Substitutions in a minibinder against a bacterial dioxygenase domain protein

The target was a bacterial protein containing an intradiol ring-cleavage dioxygenase domain.

Target sequence: MKTRLLLSVVALGVAVSSCSAQDLEYARAMDRAQQERPKDLTATARIAPPTEPGPPLLVRGQVLNTDGSPAADAVIFAYHTDAAGLYDEEGKGPHSWRLRGWAKADREGRFTFETIRPGAYPNQKIPPHLHFTAFLPNGERYYTPAFNLPAKAPAGETEEVTAILRLKRNEKF

Starting binder sequence: MEETEDERLQRKLQEFFAFMDRVEEEGDDSGEAAAEMERFRREFAEMGLELNSAGQVYKRRRRLQ

Modelled complex:
């Protein structure tokens, strides 16, 4: 039995079969997002347009291979909820990811996203977070675990975080 | 002869990744992983980095008002 979403594995295997259906829908959404990817990417990109409501957030990231070496020139796709914790508000179906962006990491695996702080999902005890997917020059594609933010933003100033993303072979898809 | 800050960070990340891989493969049947995680947390803090509850390495800048 294969587990395509095996990021935080819970030992009981029964849940795996329902996750397989979600994996397929997620993969299709990712394929659609890649069809919309801009041709010319830089190491800095916007996820939220400047007019998007919400506290400003600057994400400085570094993507690393399994062994800790920089994943040079990886294309990073990012998406997150709006400030209210919601993804799709235009009726385009699940996984349309209105707030999304693409960056091409530099030779040291560094990238930057300018955005707003995502809201936590309503009525759930899951921290606010961002999702990243990495596409390597050799054609390999990786999930990364949801990158959790602290529950509260710092007062008054633009929040800046540095995120270290490790690509793990069992998260290749 | 001296390691740059970037080289030191990369080495520490490699050590941390190996530790996390070991815990995933072998589990934490004695509670030793919690002590090692706290050691890594302290070492990363000396470098200006934090670990969140999911074990992700990050740094947050804060501004005083």
């Amino acid at each position: 039995m294969k587990t395509r979403l095996l990021l935080s594995v819970v030992a009981l295997g029964v849940a795996v079969s329902s996750c397989s259906a979600q994996d397929l829908e997620y993969a299709r959404a990712m394929d659609r997002a890649q069809q919309e990817r801009p041709k010319d990417l830089t190491a800095t990109a916007r996820i939220a347009p400047p007019t998007e409501p919400g506290p400003p957030l600057l994400v400085r990231g570094q993507v690393l291979n399994t062994d800790g070496s920089p994943a040079a020139d990886a294309v990073i796709f990012a998406y997150h909820t709006d400030a209210a914790g919601l993804y799709d508000e235009e009726g385009k179906g699940p996984h349309s990811w209105r707030l999304r962006g693409w960056a091409k990491a530099d030779r040291e695996g560094r990238f930057t996203f300018e955005t707003i702080r995502p809201g936590a999902y309503p009525n759930q005890k899951i921290p606010p977070h961002l999702h990243f997917t990495a596409f390597l020059p050799n054609g390999e594609r990786y999930y990364t675990p949801a990158f959790n933010l602290p529950a509260k933003a710092p007062a008054g100033e633009t929040e800046e975080v540095t995120a270290i993303l490790r690509l793990k072979r069992n998260e290749k898809f | 002869m001296e390691e740059t800050e970037d080289e030191r960070l990369q080495r520490k990340l490699q050590e941390f990744f190996a530790f996390m891989d070991r815990v995933e493969e072998e589990g934490d049947d004695s509670g030793e992983a919690a002590a090692e995680m706290e050691r890594f947390r302290r070492e990363f803090a000396e470098m200006g980095l934090e670990l969140n509850s999911a074990g992700q390495v990050y740094k947050r800048r804060r501004r005083l008002q």

Every structure and binding effect described here was computed, not measured.

(1) The first mutant changed binder loop residues Ala54 to Asn and Arg62 to Lys. Ala54 had grazed target Asn148, while Arg62 had no lasting contact. The pair was predicted to strengthen binding and became the baseline. Asn54 hydrogen-bonded to the backbone of target Ala146, and Lys62 brushed target Thr158. An amide can satisfy exposed backbone where a methyl cannot, which may explain the gain, though the substitutions were not tested separately.

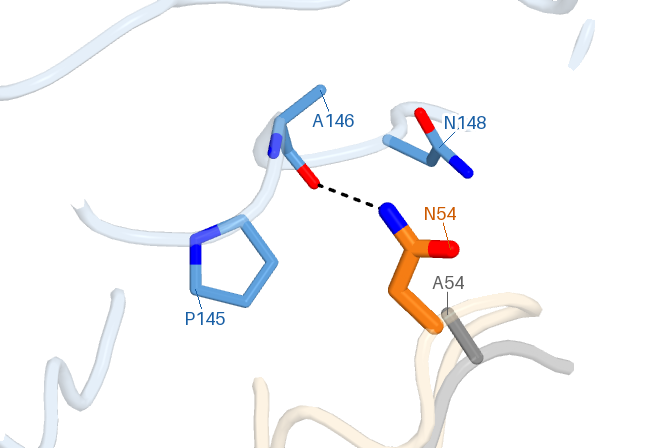
Ala54 to Asn near target Pro145, Ala146 and Asn148, with the old side chain gray, the new one orange and target residues blue. The close-ups each come from a single predicted structure, whose polar contacts are dashed; a bond that most other predictions lack is treated as absent in the text.

(2) Binder Asp6 went to Leu, Leu13 to Ala and Ser53 to Gly. On the first helix, Asp6 had formed a salt bridge with target Arg110 and Leu13 had rested against target Ile164; loop residue Ser53 had hydrogen-bonded to target Asn148. On evaluation, this mutant was predicted to bind far more weakly than the baseline. It could not be placed reliably on the target, perhaps because each substitution removed an interacting group.

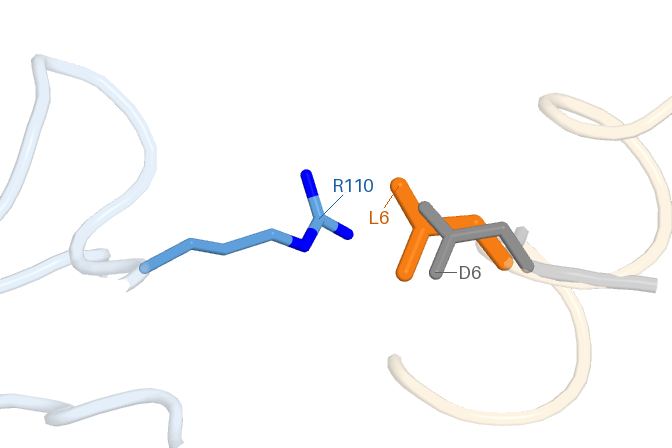
Asp6 to Leu beside target Arg110, with the mutant overlaid on the earlier design's pose.

(3) Binder Gln10 went to Arg on the first helix, and Lys59 to Gln on the second strand. Gln10 had hydrogen-bonded to target Gln62, and Lys59 had paired backbones with target Thr162. With these substitutions, the binder was expected to bind much more tightly, and it became the baseline. The binder shifted, Arg10 found no stable partner and Gln59 kept the backbone bond. These contacts did not explain the gain.

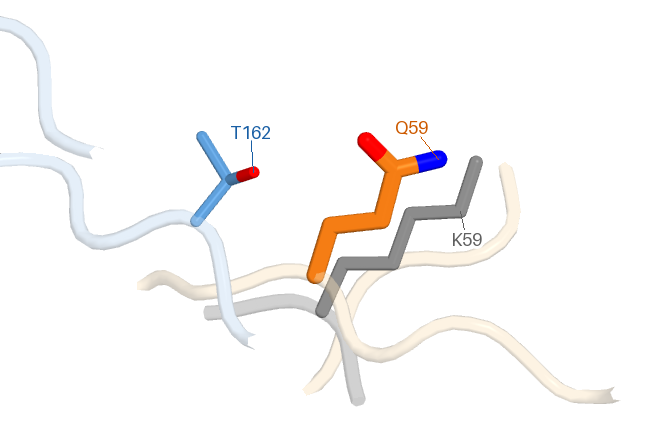
Lys59 to Gln beside target Thr162.

(4) Binder Phe17 went to Leu and Arg60 to His. From the first helix, Phe17 had nestled against target Leu64, Gly68 and Arg166; from the second strand, Arg60 had touched target Pro150 and hydrogen-bonded to the backbone of target Lys152. The change seemed to hurt predicted binding badly and was dropped. No dependable complex emerged. Leucine may have underfilled the ring's site, and histidine lacks arginine's reach.

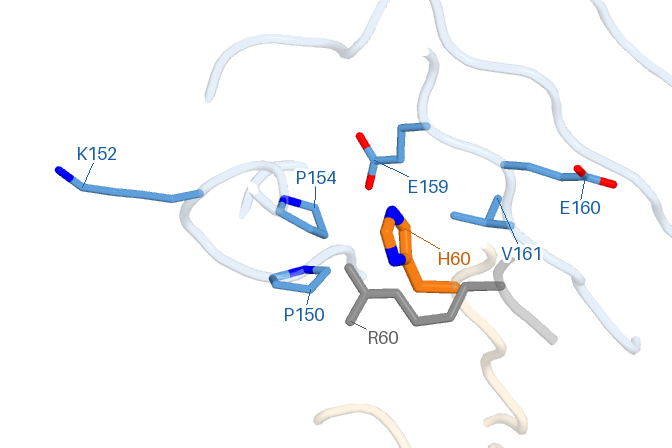
Arg60 to His, with target residues including Pro150, Lys152 and Pro154.

(5) In the binder's first helix, Leu13 went to Met, Gln14 to Arg and Ala18 to Pro. Leu13 had contacted target Ile164, Gln14 had skimmed target Asp67, and Ala18 had no regular partner. The set appeared highly detrimental to modelled binding and was discarded. Yet Met13 reached target Leu64 and Ile164, Arg14 grazed target Asp67 and Gly68, and binder Arg10 gained contacts with target Pro70 and Glu108. The cause may instead have been proline disrupting the helix's hydrogen bonding.

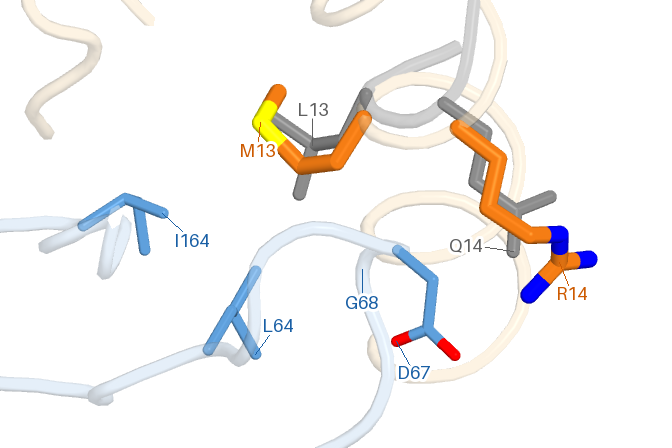
Leu13 to Met and Gln14 to Arg near target Leu64, Asp67, Gly68 and Ile164.

(6) Along the binder's second strand, Gln56 went to Glu, Tyr58 to Phe and Gln59 to Leu. Gln56 had hydrogen-bonded to the target backbone at Pro145 and Ala146 and leaned on target Phe147. Tyr58 had covered target Phe147 and Pro150, and Gln59 had paired with target Thr162. Carrying these, the binder was predicted to be far weaker than the baseline, and had no trustworthy placement. Glutamate was a plausible culprit, since its charged side chain cannot donate hydrogen bonds to backbone carbonyls.

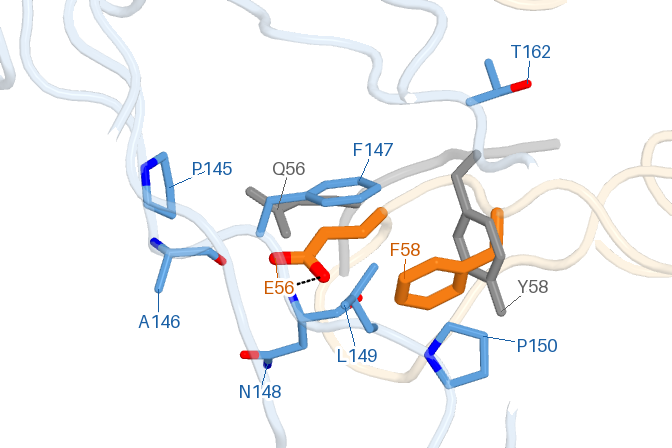
Tyr58 to Phe and Gln56 to Glu along target Pro145 through Pro150.

(7) Binder Gln56 went to Asn and Gln59 to Tyr. The former had bonded to target Pro145 and Ala146, the latter to target Thr162. The pair greatly weakened predicted binding and was not kept. In a shifted complex, Asn56 only brushed target Ile164 and its neighbours, while Tyr59 lay on target Phe147, Pro150 and Val161. Binder Tyr58 left target Phe147, and binder Val57 lost its backbone bond to target Ile164. The new ring may have competed for the old one's site, pulling the strand out of alignment.

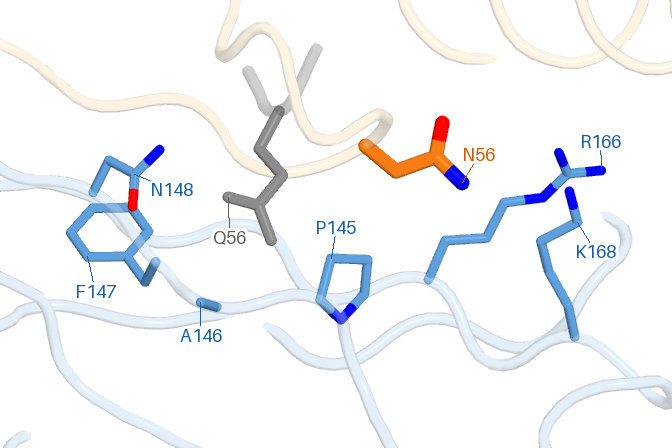
Gln56 to Asn, with target Pro145 through Asn148, Arg166 and Lys168.

(8) Binder Leu13 went to Val, Phe17 to Tyr and Tyr58 to Asp. These had packed, respectively, against target Ile164, the target patch around Leu64, and target Phe147 and Pro150. Once evaluated, this mutant was expected to bind much more weakly than the baseline. Its position on the target was unresolved. Placing a carboxylate against a nonpolar surface was probably costly, although either helix substitution could have contributed.

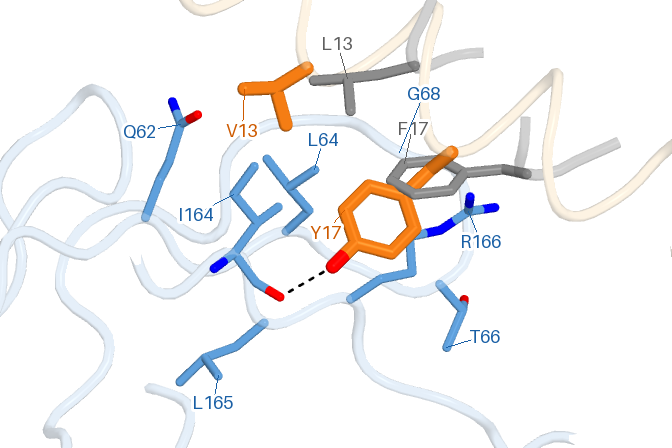
Phe17 to Tyr and Leu13 to Val near target Leu64, Gly68, Ile164 and Arg166.

(9) Binder Asn54 went back to Ala, and Gln56 to Asn. Both had hydrogen-bonded to the target backbone at Ala146, and Gln56 also at Pro145. With this pair, the binder was expected to bind far less tightly, so the baseline stood. Ala54 made only glancing contacts, and Asn56 held target Ala146 and Phe147 but not Pro145. Further along, the binder gained bonds to target Thr162 but lost its backbone bond to target Glu160. The shorter side chains likely anchored the strand less well.

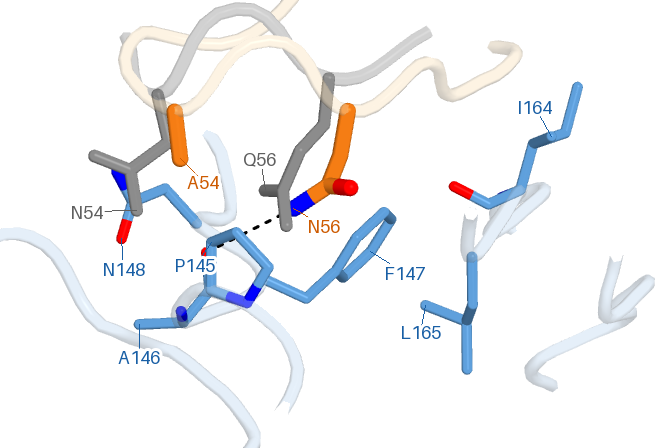
Gln56 to Asn and Asn54 to Ala near target Pro145 through Asn148.

(10) Binder Ser53 went to Asp, Val57 to Pro and Tyr58 to Trp. Ser53 had bonded to target Asn148, Val57 had both packed and paired backbones with target Ile164, and Tyr58 had covered target Phe147 and Pro150. The change seemed to hurt computed binding and was set aside. Pro57 kept both interactions and Trp58 added target Val161, but Asp53 lost the hydrogen bond, and binder Gln56 released target Ala146. Those polar losses may have outweighed the extra packing.

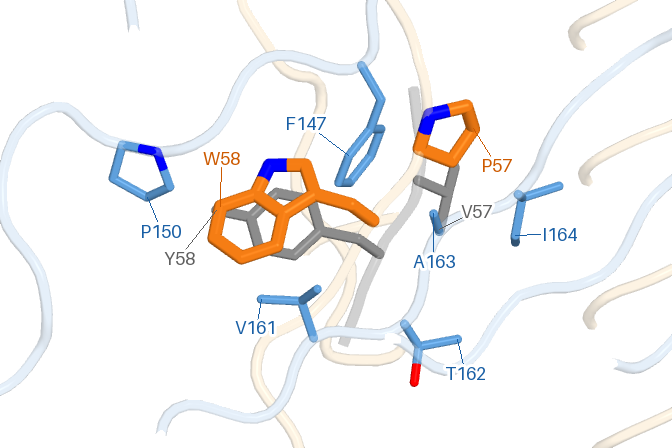
Tyr58 to Trp and Val57 to Pro near target Phe147, Pro150, Val161 and Ile164.

(11) Binder Ser53 went to Gln and Val57 to Leu, at positions that had engaged target Asn148 and Ile164, respectively. The pair appeared strongly detrimental to predicted binding and was rejected. Gln53 had no persistent contact, and Leu57 still touched target Ile164 but without the backbone bond. Binder Arg61 also lost its salt bridge to target Glu160. Small serine may have fitted the loop better, and valine generally favors strands more than leucine does.

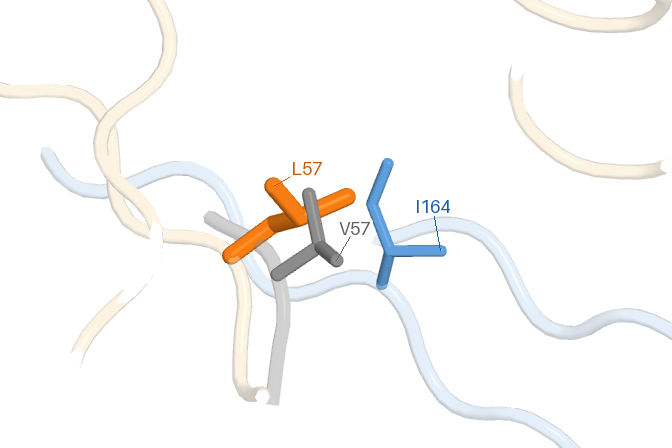
Val57 to Leu beside target Ile164.

(12) Binder Asn52, on the first strand, went to His, with Ser53 to Lys and Arg60 to Lys. Asn52 and Ser53 had hydrogen-bonded to target Asn148, while Arg60 had reached target Pro150 and Lys152. Carrying all three, the binder was modelled as much weaker than the baseline. No convincing bound arrangement was found, possibly because bulkier residues could not reproduce the close polar fit around target Asn148.

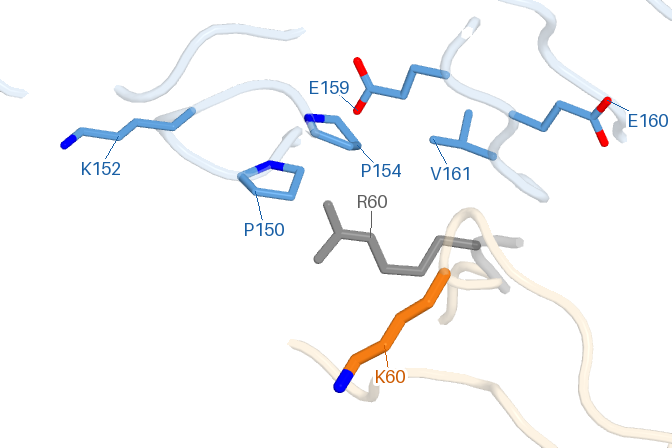
Arg60 to Lys, with target residues including Pro150, Lys152 and Pro154.

(13) Binder Leu13 went to Ala and Phe17 to Leu. A helical turn apart, they had together covered target Ile164, Leu64, Gly68 and Arg166. The substitutions sharply weakened predicted binding and were dropped. The mutant had no reliable placement. Both side chains stayed nonpolar but shrank, suggesting that this surface needed bulk and shape as well as hydrophobicity.

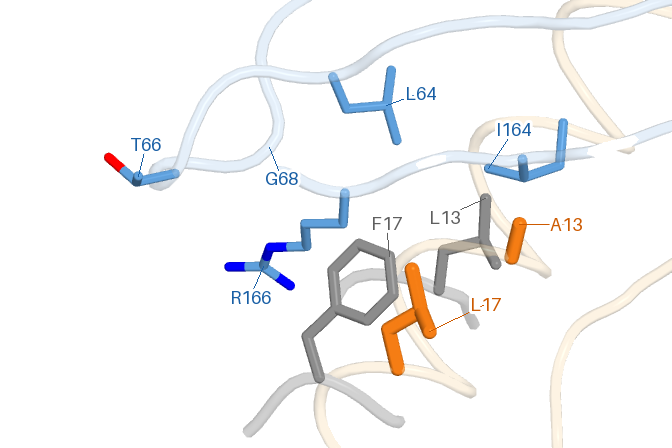
Phe17 to Leu and Leu13 to Ala near target Leu64, Gly68, Ile164 and Arg166.

(14) Binder Phe17 went to Tyr and Gln56 to Leu. Phe17 had occupied the target's Leu64 patch, and Gln56 had bonded to the target backbone beside Phe147. Evaluation predicted far weaker binding than the baseline's, and left the complex uncertain. Leucine's side chain cannot form those hydrogen bonds, and tyrosine's hydroxyl may have crowded the patch; either could account for the loss.

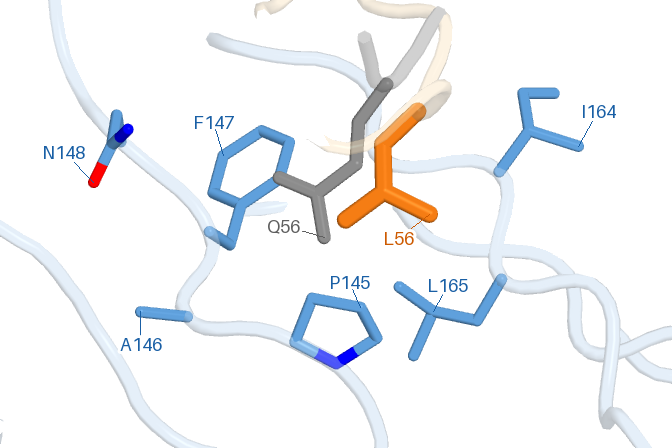
Gln56 to Leu near target Pro145, Ala146 and Phe147.

(15) On the binder's first helix, Leu13 went to Val and Glu24 to Asp. Leu13 had pressed against target Ile164, and Glu24 had formed a salt bridge with target Lys168. With both shortened, the binder was expected to bind much less tightly and was not retained. Asp24 kept the bridge, but Val13 scarcely reached target Leu64 and Ile164, and binder Arg61 lost its bridge to target Glu160. Looser helix packing was a likely contributor.

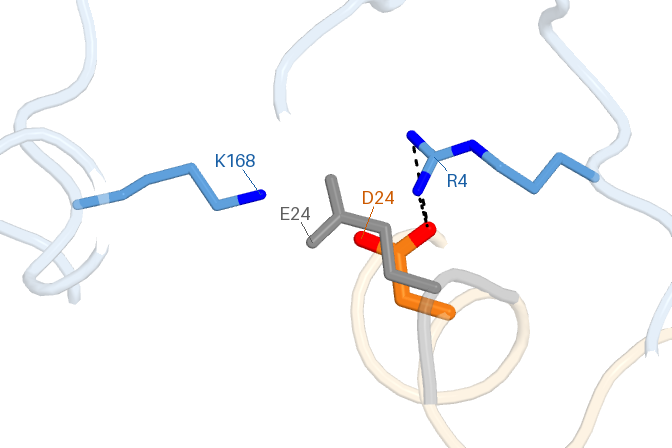
Glu24 to Asp with target Arg4 and Lys168.

(16) Binder Phe17 went to Ile and Arg61 to Ile. Phe17 had filled the target's Leu64 patch, while loop residue Arg61 had held target Glu160 through packing, a backbone bond and a salt bridge. The change seemed to hurt modelled binding severely and was discarded. No credible complex resulted. Branched isoleucine probably mimicked neither a flat ring nor a long, charged chain.

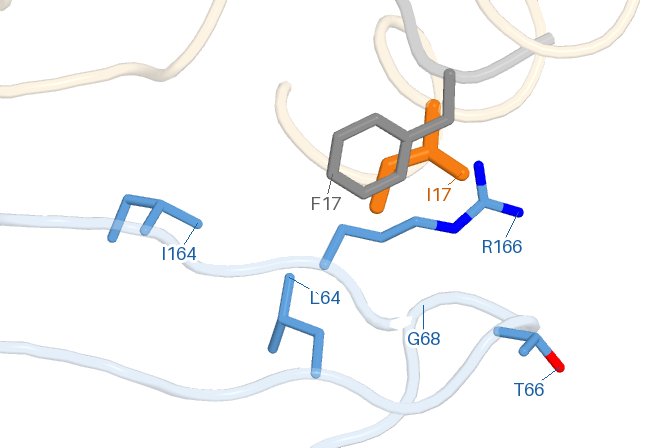
Phe17 to Ile near target Leu64, Gly68 and Arg166.

(17) Binder Leu13 went to Met and Arg61 to Met, replacing partners of target Ile164 and Glu160, respectively. The pair appeared very detrimental to computed binding, leaving the baseline in place. Met13 still met target Ile164, but Met61 kept only the backbone bond. The binder shifted, its Gln56 lost target Ala146, and its Arg60 approached target Arg117. Lost contacts and repulsion between like charges may both have mattered.

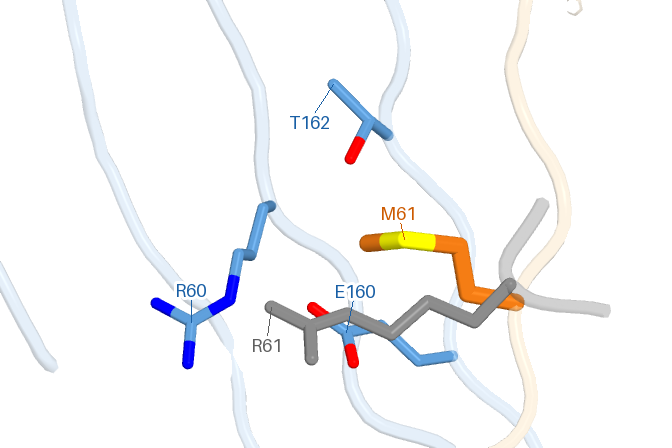
Arg61 to Met with the target's Arg60, Glu160 and Thr162.

(18) Binder Gly31 went to Glu, Tyr58 to Phe and Arg61 to Lys. Gly31, in the second helix, had no consistent contact; Tyr58 had covered target Phe147 and Pro150, and Arg61 had held target Glu160. Carrying these, the binder was predicted to be stronger than the baseline and replaced it. Phe58 preserved the ring's contacts, and Lys61 kept the packing and backbone bond without the salt bridge. Glu31 gained no partner. The contacts did not explain the improvement, though replacing glycine may have steadied the helix.

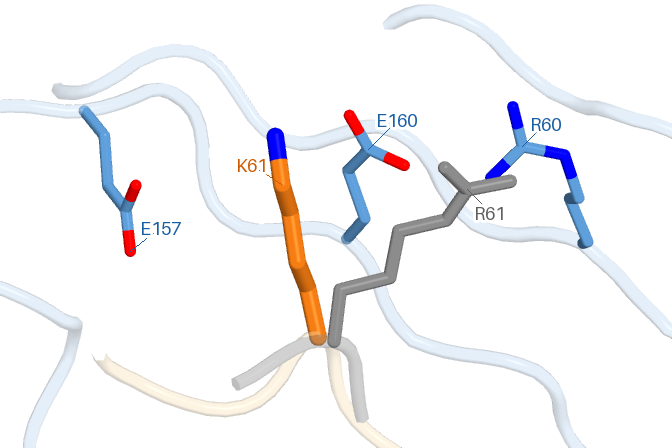
Arg61 to Lys with the target's Arg60, Glu157 and Glu160.

That mutant was the best overall, with predicted binding far stronger than the starting design's. It carried Gln10 to Arg, Gly31 to Glu, Ala54 to Asn, Tyr58 to Phe, Lys59 to Gln, Arg61 to Lys and Arg62 to Lys, and its complex was modelled with confidence.

Final binder sequence: MEETEDERLRRKLQEFFAFMDRVEEEGDDSEEAAAEMERFRREFAEMGLELNSNGQVFQRKKRLQ

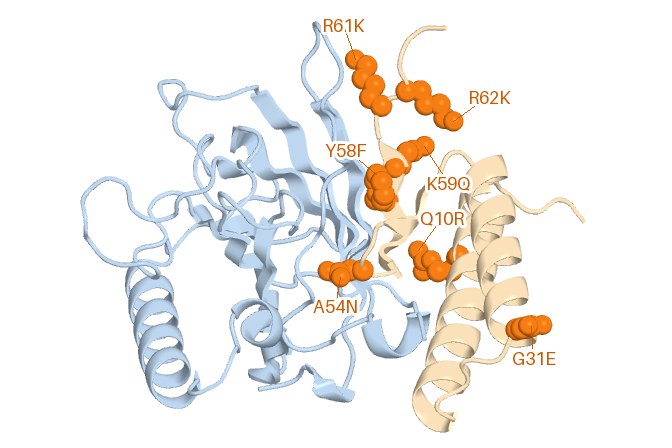
The final complex, with the target pale blue, the binder pale orange and side chains that differ from the start as orange spheres.

The predictions favored a binder whose residues 57, 59 and 61 paired backbones with target Ile164, Thr162 and Glu160. Along that binder stretch they favored valine at 57, an aromatic ring at 58 over target Phe147 and Pro150, arginine at 60, and a long, positive side chain at 61. Neither the hydroxyl at 58 nor the salt bridge at 61 was essential. Just before it, binder Asn52, Ser53, Asn54 and Gln56 offered neutral hydrogen-bonding groups to the target segment from Pro145 to Asn148.

On the binder's first helix, the predictions favored Leu13 against target Ile164 and Phe17 against target Leu64, Gly68 and Arg166, with acidic binder residues Asp21 (never varied) and Glu24 facing target Arg166 and Lys168. They disfavored mutants that replaced binder Leu13, Phe17, Ser53 or Gln56, introduced proline into the helix or strand, or put a charge at 58. Because substitutions always came in groups, each of these single-position preferences remained an inference.